The target is a DUF6378 domain-containing protein.

Target sequence: MMIYKKILNKAIELIGGARNTDYGDRVTNHQNIANLWSAFLNKKISAHDVAICMALVKVARLMHSRKSDSYVDLAAYGAIAGEIAEREEGKDAE

Starting minibinder sequence: QSLPSRVRKLAREQLKAARSGDLEAGGEALRKVFRSMSLSELKKFAKEFRKYAEEFAKAGGDPKDVQFLFALVDFFEPKTEIKEILAEAAQ

Structure prediction before any mutation:
């Protein structure tokens, strides 16, 4: 199997894995995470921006050390951010 | 206070704040944890928090509360990663 397919397949599994299946999906739960960040920072942080910031953390990790799990995580957070953006665009079109 | 006891206390405080919509109390409790713990302590705290959330779910905890506790897991884990990155960059 091509290495890039392995990375993307692992990212798909990370987003929809057992934790997300058993306790609600990770994309939907990003609003809860954003509420926690907003409370912690005393500043409104959107769910989309949480996912983008997490992607940036993985970029920073990769600039220092090329750990293979960081590529998977980066891909996953990009996909989560995109899913949130599409869901929000759908609501705004109403 | 033992680590499991501190985790249980924070979990109860955060669930109460979420149910009542008291974002200020929730945020202050989180900031207090981060001010009081080293990186090594935060890593252990995050692991113990995940263990607590998993045990809460296995004991038949309310699914909405379980979902919220795992949002807290996903709050703590990235912040410990940020601190690790910064510590590595300083060395």
């Amino acid at each position: 199997m091509m290495i890039y397919k392995k990375i993307l397949n692992k990212a798909i599994e990370l987003i929809g894995g057992a934790r997300n299946t058993d306790y609600g999906d990770r994309v939907t739960n990003h609003q809860n995470i954003a509420n926690l960040w907003s409370a912690f920072l005393n500043k409104k942080i959107s769910a989309h921006d949480v996912a983008i910031c997490m992607a940036l953390v993985k970029v920073a990790r990769l600039m220092h050390s090329r750990k293979s799990d960081s590529y998977v995580d980066l891909a996953a957070y990009g996909a989560i951010a995109g899913e949130i953006a599409e869901r929000e665009e759908g609501k705004d079109a109403e | 206070q033992s680590l499991p006891s501190r985790v249980r206390k924070l979990a109860r405080e955060q669930l109460k704040a979420a149910r009542s919509g008291d974002l200020e109390a929730g945020g202050e409790a989180l900031r207090k944890v981060f001010r009081s713990m080293s990186l090594s302590e935060l890593k252990k705290f995050a692991k113990e928090f995940r263990k607590y959330a998993e045990e809460f779910a296995k004991a038949g905890g309310d699914p909405k509360d379980v979902q919220f506790l795992f949002a807290l897991v996903d709050f703590f884990e990235p912040k410990t990663e940020i601190k690790e990155i910064l510590a590595e960059a300083a060395q």

All structures and binding effects described here are computed, and none has been tested by experiment.

## Mutant 1: Arg50→Asp

Arg50, on binder helix 3, lies near target Arg19, another positive side chain. With the starting design as the baseline, what does reversing the binder's charge here do?

Prediction: Predicted affinity is far lower, and the mutant has no reliable binding pose, so the baseline stays. Aspartate might be expected to relieve repulsion, and the contacts do not explain the loss.

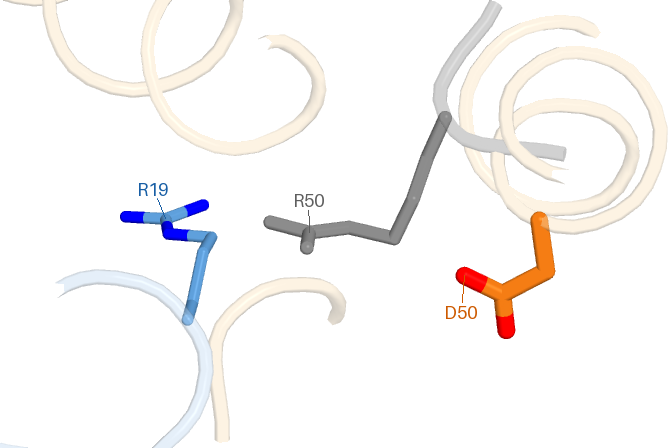
Arg50→Asp overlaid on the baseline pose near target Arg19, with the old side chain gray, the new one orange and the target residue blue. Only one of the repeated predictions is pictured each time, with dashes for its possible hydrogen bonds; the text goes by what most predictions agree on, which may be fewer bonds.

## Mutant 2: Glu24→Lys and Phe34→Met

On binder helix 2, Glu24 makes no lasting target contact, while Phe34 rests against target Phe40. How do lysine and methionine fare in their places?

Prediction: The mutant outperforms the baseline in silico, and both substitutions are carried forward. Lys24 also lacks a lasting contact, and Met34 still meets target Phe40. Flexible methionine may fit that ring better, but neither substitution is tested alone.

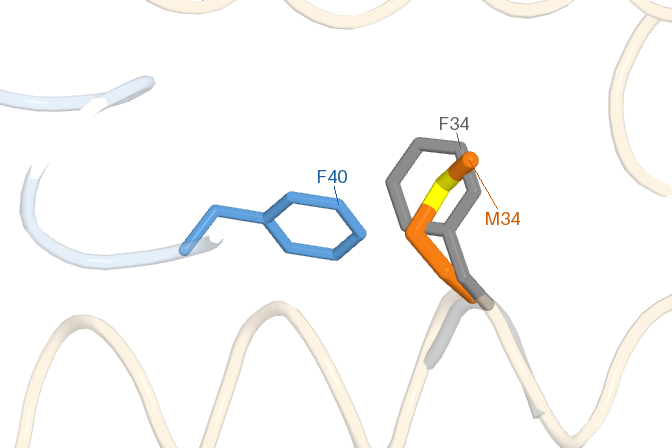
Phe34→Met beside target Phe40.

## Mutant 3: Asp74→Gly and Lys83→Leu

On binder helix 4, Asp74 touches target Ile33, and Lys83 has no consistent partner on the target. What follows when they become glycine and leucine?

Prediction: Predicted affinity falls sharply, and the baseline is kept. The complex cannot be modeled with confidence. Glycine removes a contacting side chain and tends to loosen helices, a plausible cause, although Leu83 may contribute.

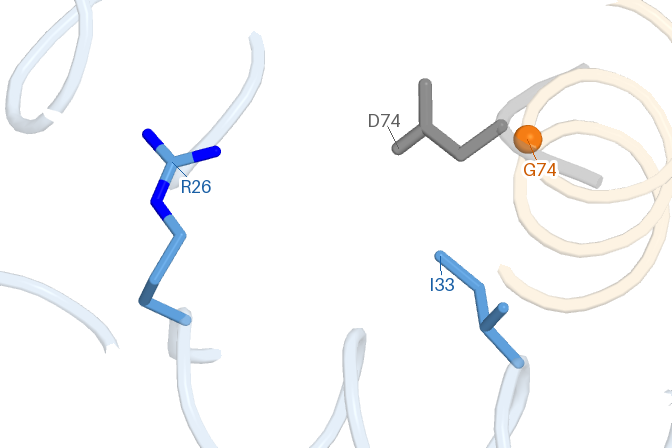
Asp74→Gly with target Arg26 and Ile33.

## Mutant 4: Pro78→Asn

Pro78 sits within binder helix 4, against target Met54. What is the effect of asparagine here?

Prediction: Predicted affinity is higher, and Asn78 joins the baseline. The contact with target Met54 persists. Asparagine supplies the backbone NH that proline lacks, which may make the helix more regular, and its side chain can form hydrogen bonds.

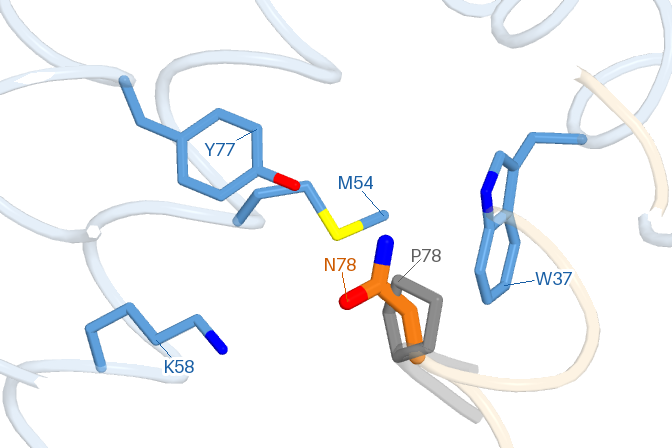
Pro78→Asn among target Trp37, Met54, Lys58 and Tyr77.

## Mutant 5: Arg31→Phe and Glu81→Asp

Arg31, on binder helix 2, hydrogen-bonds to the backbone of target Ala39 and Phe40 and leans on the latter. Glu81, on binder helix 4, touches target Val57 and forms salt bridges with target Lys58 and Arg61. How does the pairing of an aromatic ring and a shorter acid compare?

Prediction: It underperforms by a wide margin in silico and is set aside. No dependable pose emerges. Phenylalanine cannot donate arginine's side-chain hydrogen bonds, and aspartate may fall short of the positive residues. Either could account for the loss.

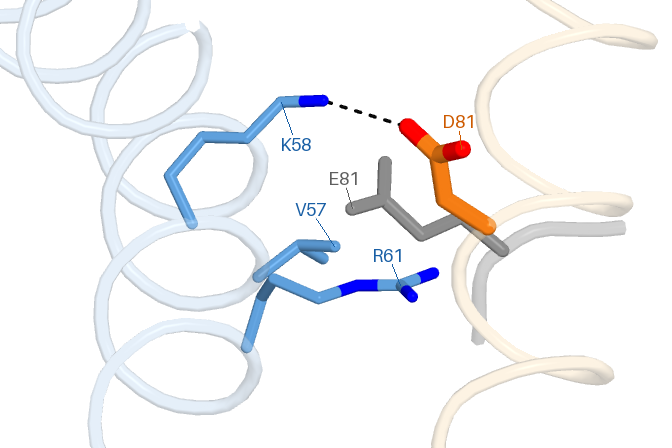
Glu81→Asp with target Val57, Lys58 and Arg61.

## Mutant 6: Phe70→Leu and Ala71→Gln

On binder helix 4, Phe70 lies against target Tyr23, and Ala71 against target Asn32 and Ile33. What happens with leucine and glutamine at these positions?

Prediction: Predicted affinity is much lower, leaving the baseline unchanged. The binder's placement becomes uncertain. Glutamine may crowd the space that alanine occupies, or leucine may poorly replace an aromatic contact.

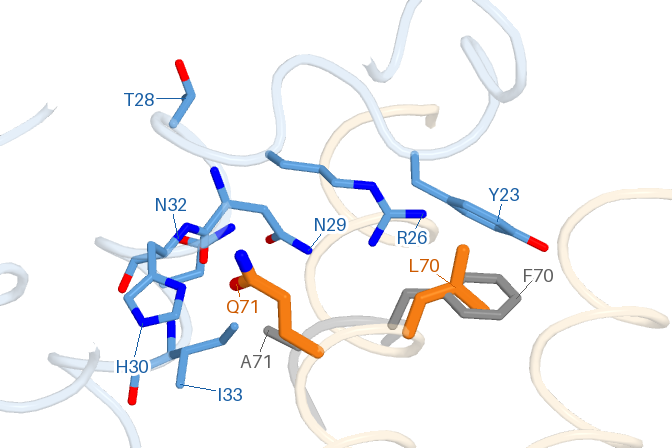
Phe70→Leu and Ala71→Gln overlaid on the baseline pose, with target Tyr23, Arg26, Thr28, Asn29, His30, Asn32 and Ile33.

## Mutant 7: Glu81→Pro

Binder Glu81 lies along target Val57, Lys58 and Arg61, pairing its charge with the lysine and arginine. What does proline do here?

Prediction: The mutant underperforms heavily in silico, so Glu81 stays. Modeling yields no convincing complex. Proline cannot form salt bridges and may also distort helix 4.

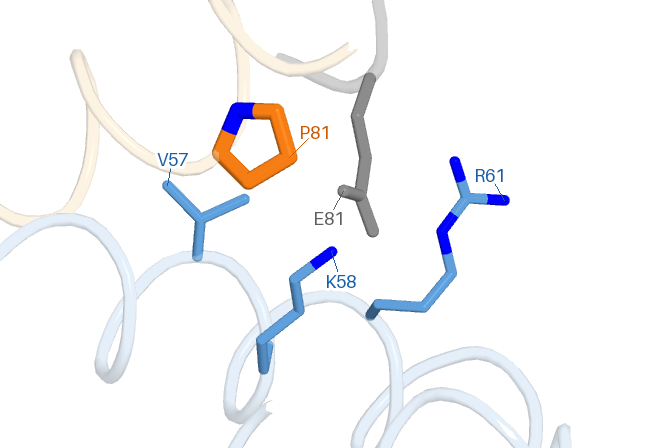
Glu81→Pro overlaid on the baseline pose, facing target Val57, Lys58 and Arg61.

## Mutant 8: Lys79→Glu and Glu84→Asp

On binder helix 4, Lys79 rests on target Trp37 and Phe40, and Glu84 forms a salt bridge with target Arg61. What comes of reversing the first charge and shortening the second side chain?

Prediction: Predicted affinity is lower, and neither substitution is kept. Glu79 retains the aromatic contacts and Asp84 the salt bridge, so the contacts offer no clear explanation. A carboxylate may suit the rings poorly, or the shorter acid may pair less favorably.

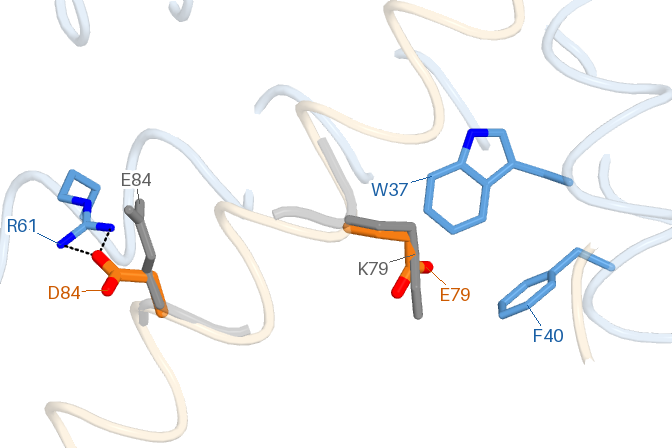
Lys79→Glu and Glu84→Asp with target Trp37, Phe40 and Arg61.

## Mutant 9: Phe75→Gln

Phe75, on binder helix 4, contacts target Trp37 and Phe40. How does glutamine compare?

Prediction: A large drop in predicted affinity leaves Phe75 in the baseline. The mutant has no well-defined pose. A polar amide probably cannot replace the broad nonpolar face that covers these target rings, suggesting that Phe75 is an anchor.

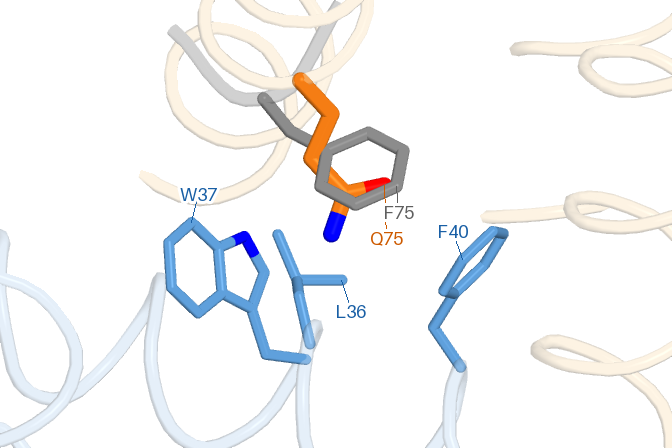
Phe75→Gln beside target Leu36, Trp37 and Phe40.

## Mutant 10: Arg31→Met and Glu88→Ala

Binder Arg31 hydrogen-bonds to the target backbone at Ala39 and Phe40. Glu88, late in binder helix 4, forms a salt bridge with target Arg61 and touches target His64. What if both become nonpolar?

Prediction: In silico, the mutant greatly underperforms the baseline, which stands. Its binding geometry is unresolved. Neither new side chain can make the old polar interactions, and either loss may be responsible.

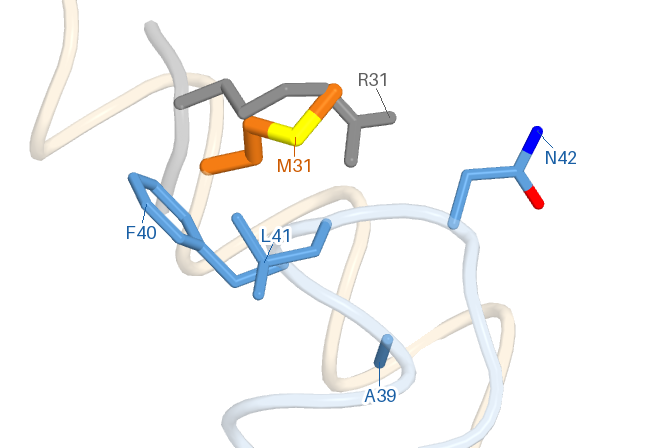
Arg31→Met near target Ala39, Phe40, Leu41 and Asn42.

## Mutant 11: Lys79→Met

Binder Lys79 lies across target Trp37 and Phe40. What does an uncharged side chain of similar length do?

Prediction: Predicted affinity is about the same, and the baseline keeps lysine. Met79 touches the same rings, while binder Glu88 loses its contact with target His64. The position seems to rely more on a nonpolar chain than on a positive charge.

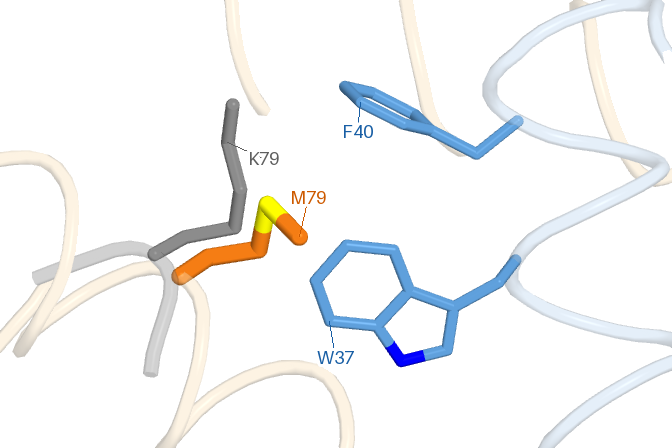
Lys79→Met with target Trp37 and Phe40.

## Mutant 12: Phe70→Tyr

Binder Phe70 rests against target Tyr23. What is the effect of adding a hydroxyl to the binder's ring?

Prediction: The mutant roughly matches the baseline in silico and is not adopted. Tyr70 only grazes target Tyr23 and Asn29, which suggests that close packing at this position is not essential.

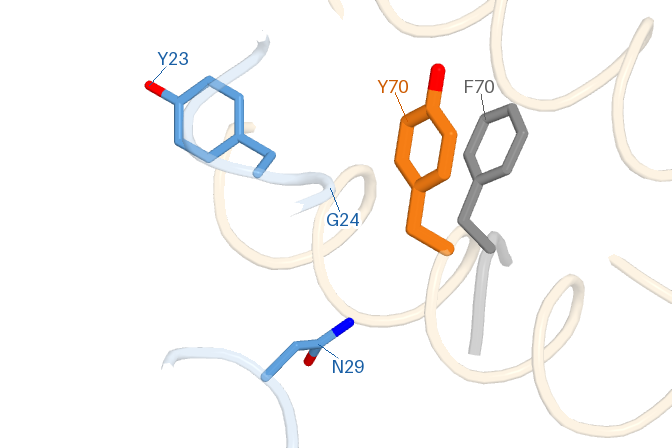
Phe70→Tyr near target Tyr23, Gly24 and Asn29.

## Mutant 13: Glu81→Phe

Binder Glu81 meets nonpolar Val57 as well as charged Lys58 and Arg61 on the target. How does phenylalanine fare on this mixed surface?

Prediction: Predicted affinity is far lower, and Glu81 is retained. Phe81 keeps only the contact with target Val57, and a new salt bridge between binder Asp74 and target Arg26 does not make up the difference. Together with the aspartate and proline mutants, this points to a need for negative charge, perhaps with glutamate's reach.

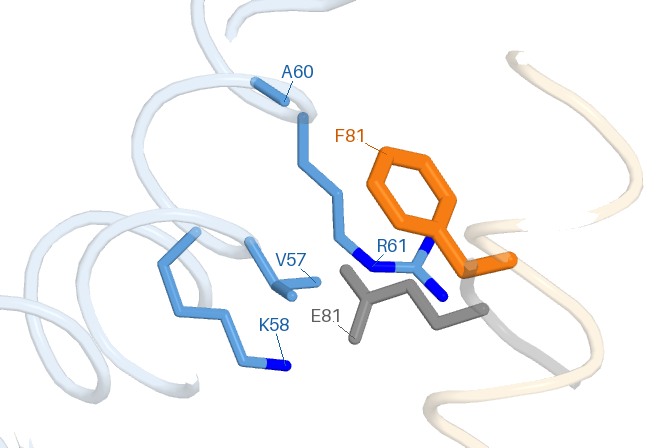
Glu81→Phe among target Val57, Lys58, Ala60 and Arg61.

## Mutant 14: Ala71→Leu

Binder Ala71 sits against target Asn32 and Ile33. What follows from a larger nonpolar side chain?

Prediction: The mutant underperforms in silico, so alanine stays. Leu71 keeps the same partners, but binder Phe68 loses contact with target Leu36, and binder Asp74 with target Ile33. Binder Gln67 trades packing against target Asn29 for a hydrogen bond. The added bulk probably displaces its neighbors from the target.

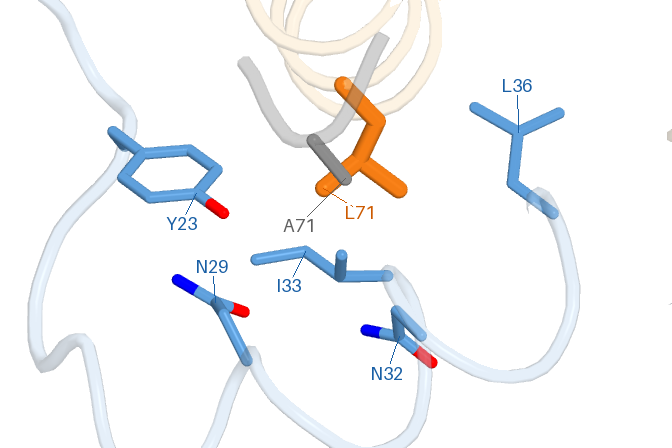
Ala71→Leu with target Tyr23, Asn29, Asn32, Ile33 and Leu36.

## Mutant 15: Lys79→Met and Ile85→Val

On binder helix 4, Lys79 contacts target Trp37 and Phe40, and Ile85 contacts target Ala60 and Arg61. What happens when methionine at 79 is combined with the smaller valine at 85?

Prediction: Predicted affinity is higher, and this mutant becomes the baseline. Met79 keeps the aromatic contacts, and Val85 touches only target Arg61. Binder Ile82 leaves target Val57, and binder Arg50 comes close to target Arg19. Since Lys79→Met alone makes little difference, the gain appears to depend on Val85, by itself or with Met79. The contacts do not show why, though a smaller residue may let the helix settle more comfortably.

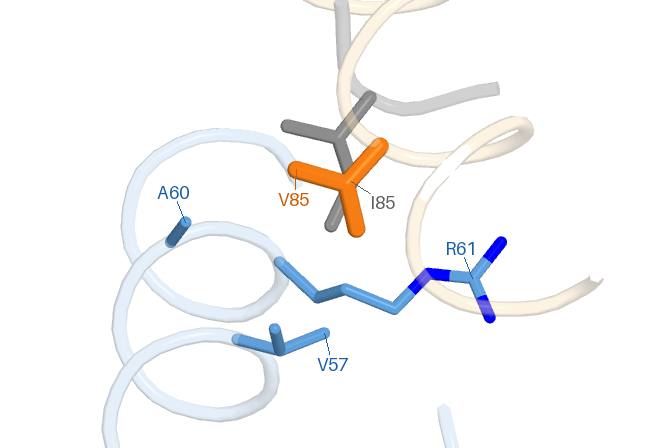
Ile85→Val beside target Val57, Ala60 and Arg61.

## Mutant 16: Ala71→Val and Glu84→Tyr

Binder Ala71 touches target Asn32 and Ile33, and binder Glu84 pairs with target Arg61. How do valine and tyrosine compare?

Prediction: The pair underperforms in silico and is not carried forward. Val71 additionally reaches target Leu36, and Tyr84 lies against target Arg61 without a salt bridge. Binder Leu30 and Val85 gain contacts with target Leu36 and Ala60, respectively. However, binder Gln67 loses its backbone hydrogen bond and packing with target Asn29, and binder Glu81 no longer packs against target Lys58. Crowding at 71, the missing charge at 84, or both may outweigh the added contacts.

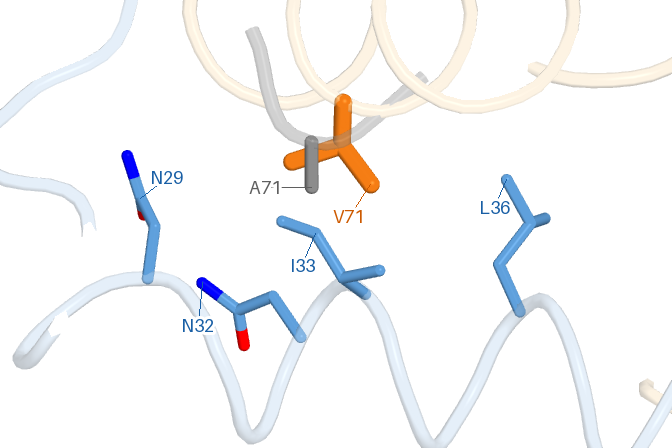
Ala71→Val with target Asn29, Asn32, Ile33 and Leu36.

## What this target wants from a binder

The best design overall is mutant 15, whose predicted affinity is far higher than the starting design's. It carries Glu24→Lys, Phe34→Met, Pro78→Asn, Lys79→Met and Ile85→Val, and its interface is modeled with confidence.

Final sequence: QSLPSRVRKLAREQLKAARSGDLKAGGEALRKVMRSMSLSELKKFAKEFRKYAEEFAKAGGDPKDVQFLFALVDFFENMTEIKEVLAEAAQ

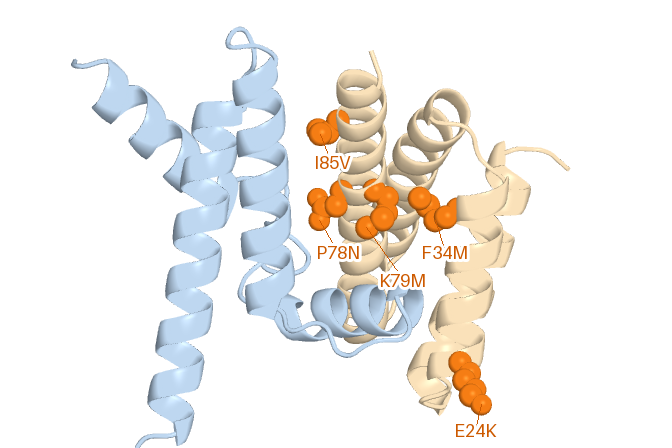
The final complex, with the target pale blue, the binder pale orange and the side chains that differ from the start as orange spheres.

The predictions favor a binder that lays helix 4 along the target, with support from helix 2. The target's Leu36, Trp37 and Phe40 call for nonpolar cover, with binder Phe75 as the apparent anchor and Leu30, Met34, Phe68 and Leu72 around it. Either methionine or lysine serves at binder position 79. At the edge of this patch, binder Arg31 hydrogen-bonds to the target backbone and seems worth keeping, although it is only ever replaced alongside another residue.

Target Lys58 and Arg61 call for acidic partners. The evidence is strongest for binder Glu81, while the support for Glu84 and Glu88 comes from paired substitutions. Elsewhere on the binder, the predictions favor a small alanine at 71, valine at 85 when Met79 is present, and asparagine at 78, which hydrogen-bonds to target Tyr77 in the final model. Binder position 70 accepts phenylalanine or tyrosine.

The predictions argue against proline at binder positions 78 and 81, extra bulk at 71, a polar replacement for Phe75 and loss of the charge at 81. Glycine at 74 and glutamate at 79 are suspect, though neither is tested alone. They also disfavor aspartate at 50, even though the nearby target Arg19 makes it look like a natural choice.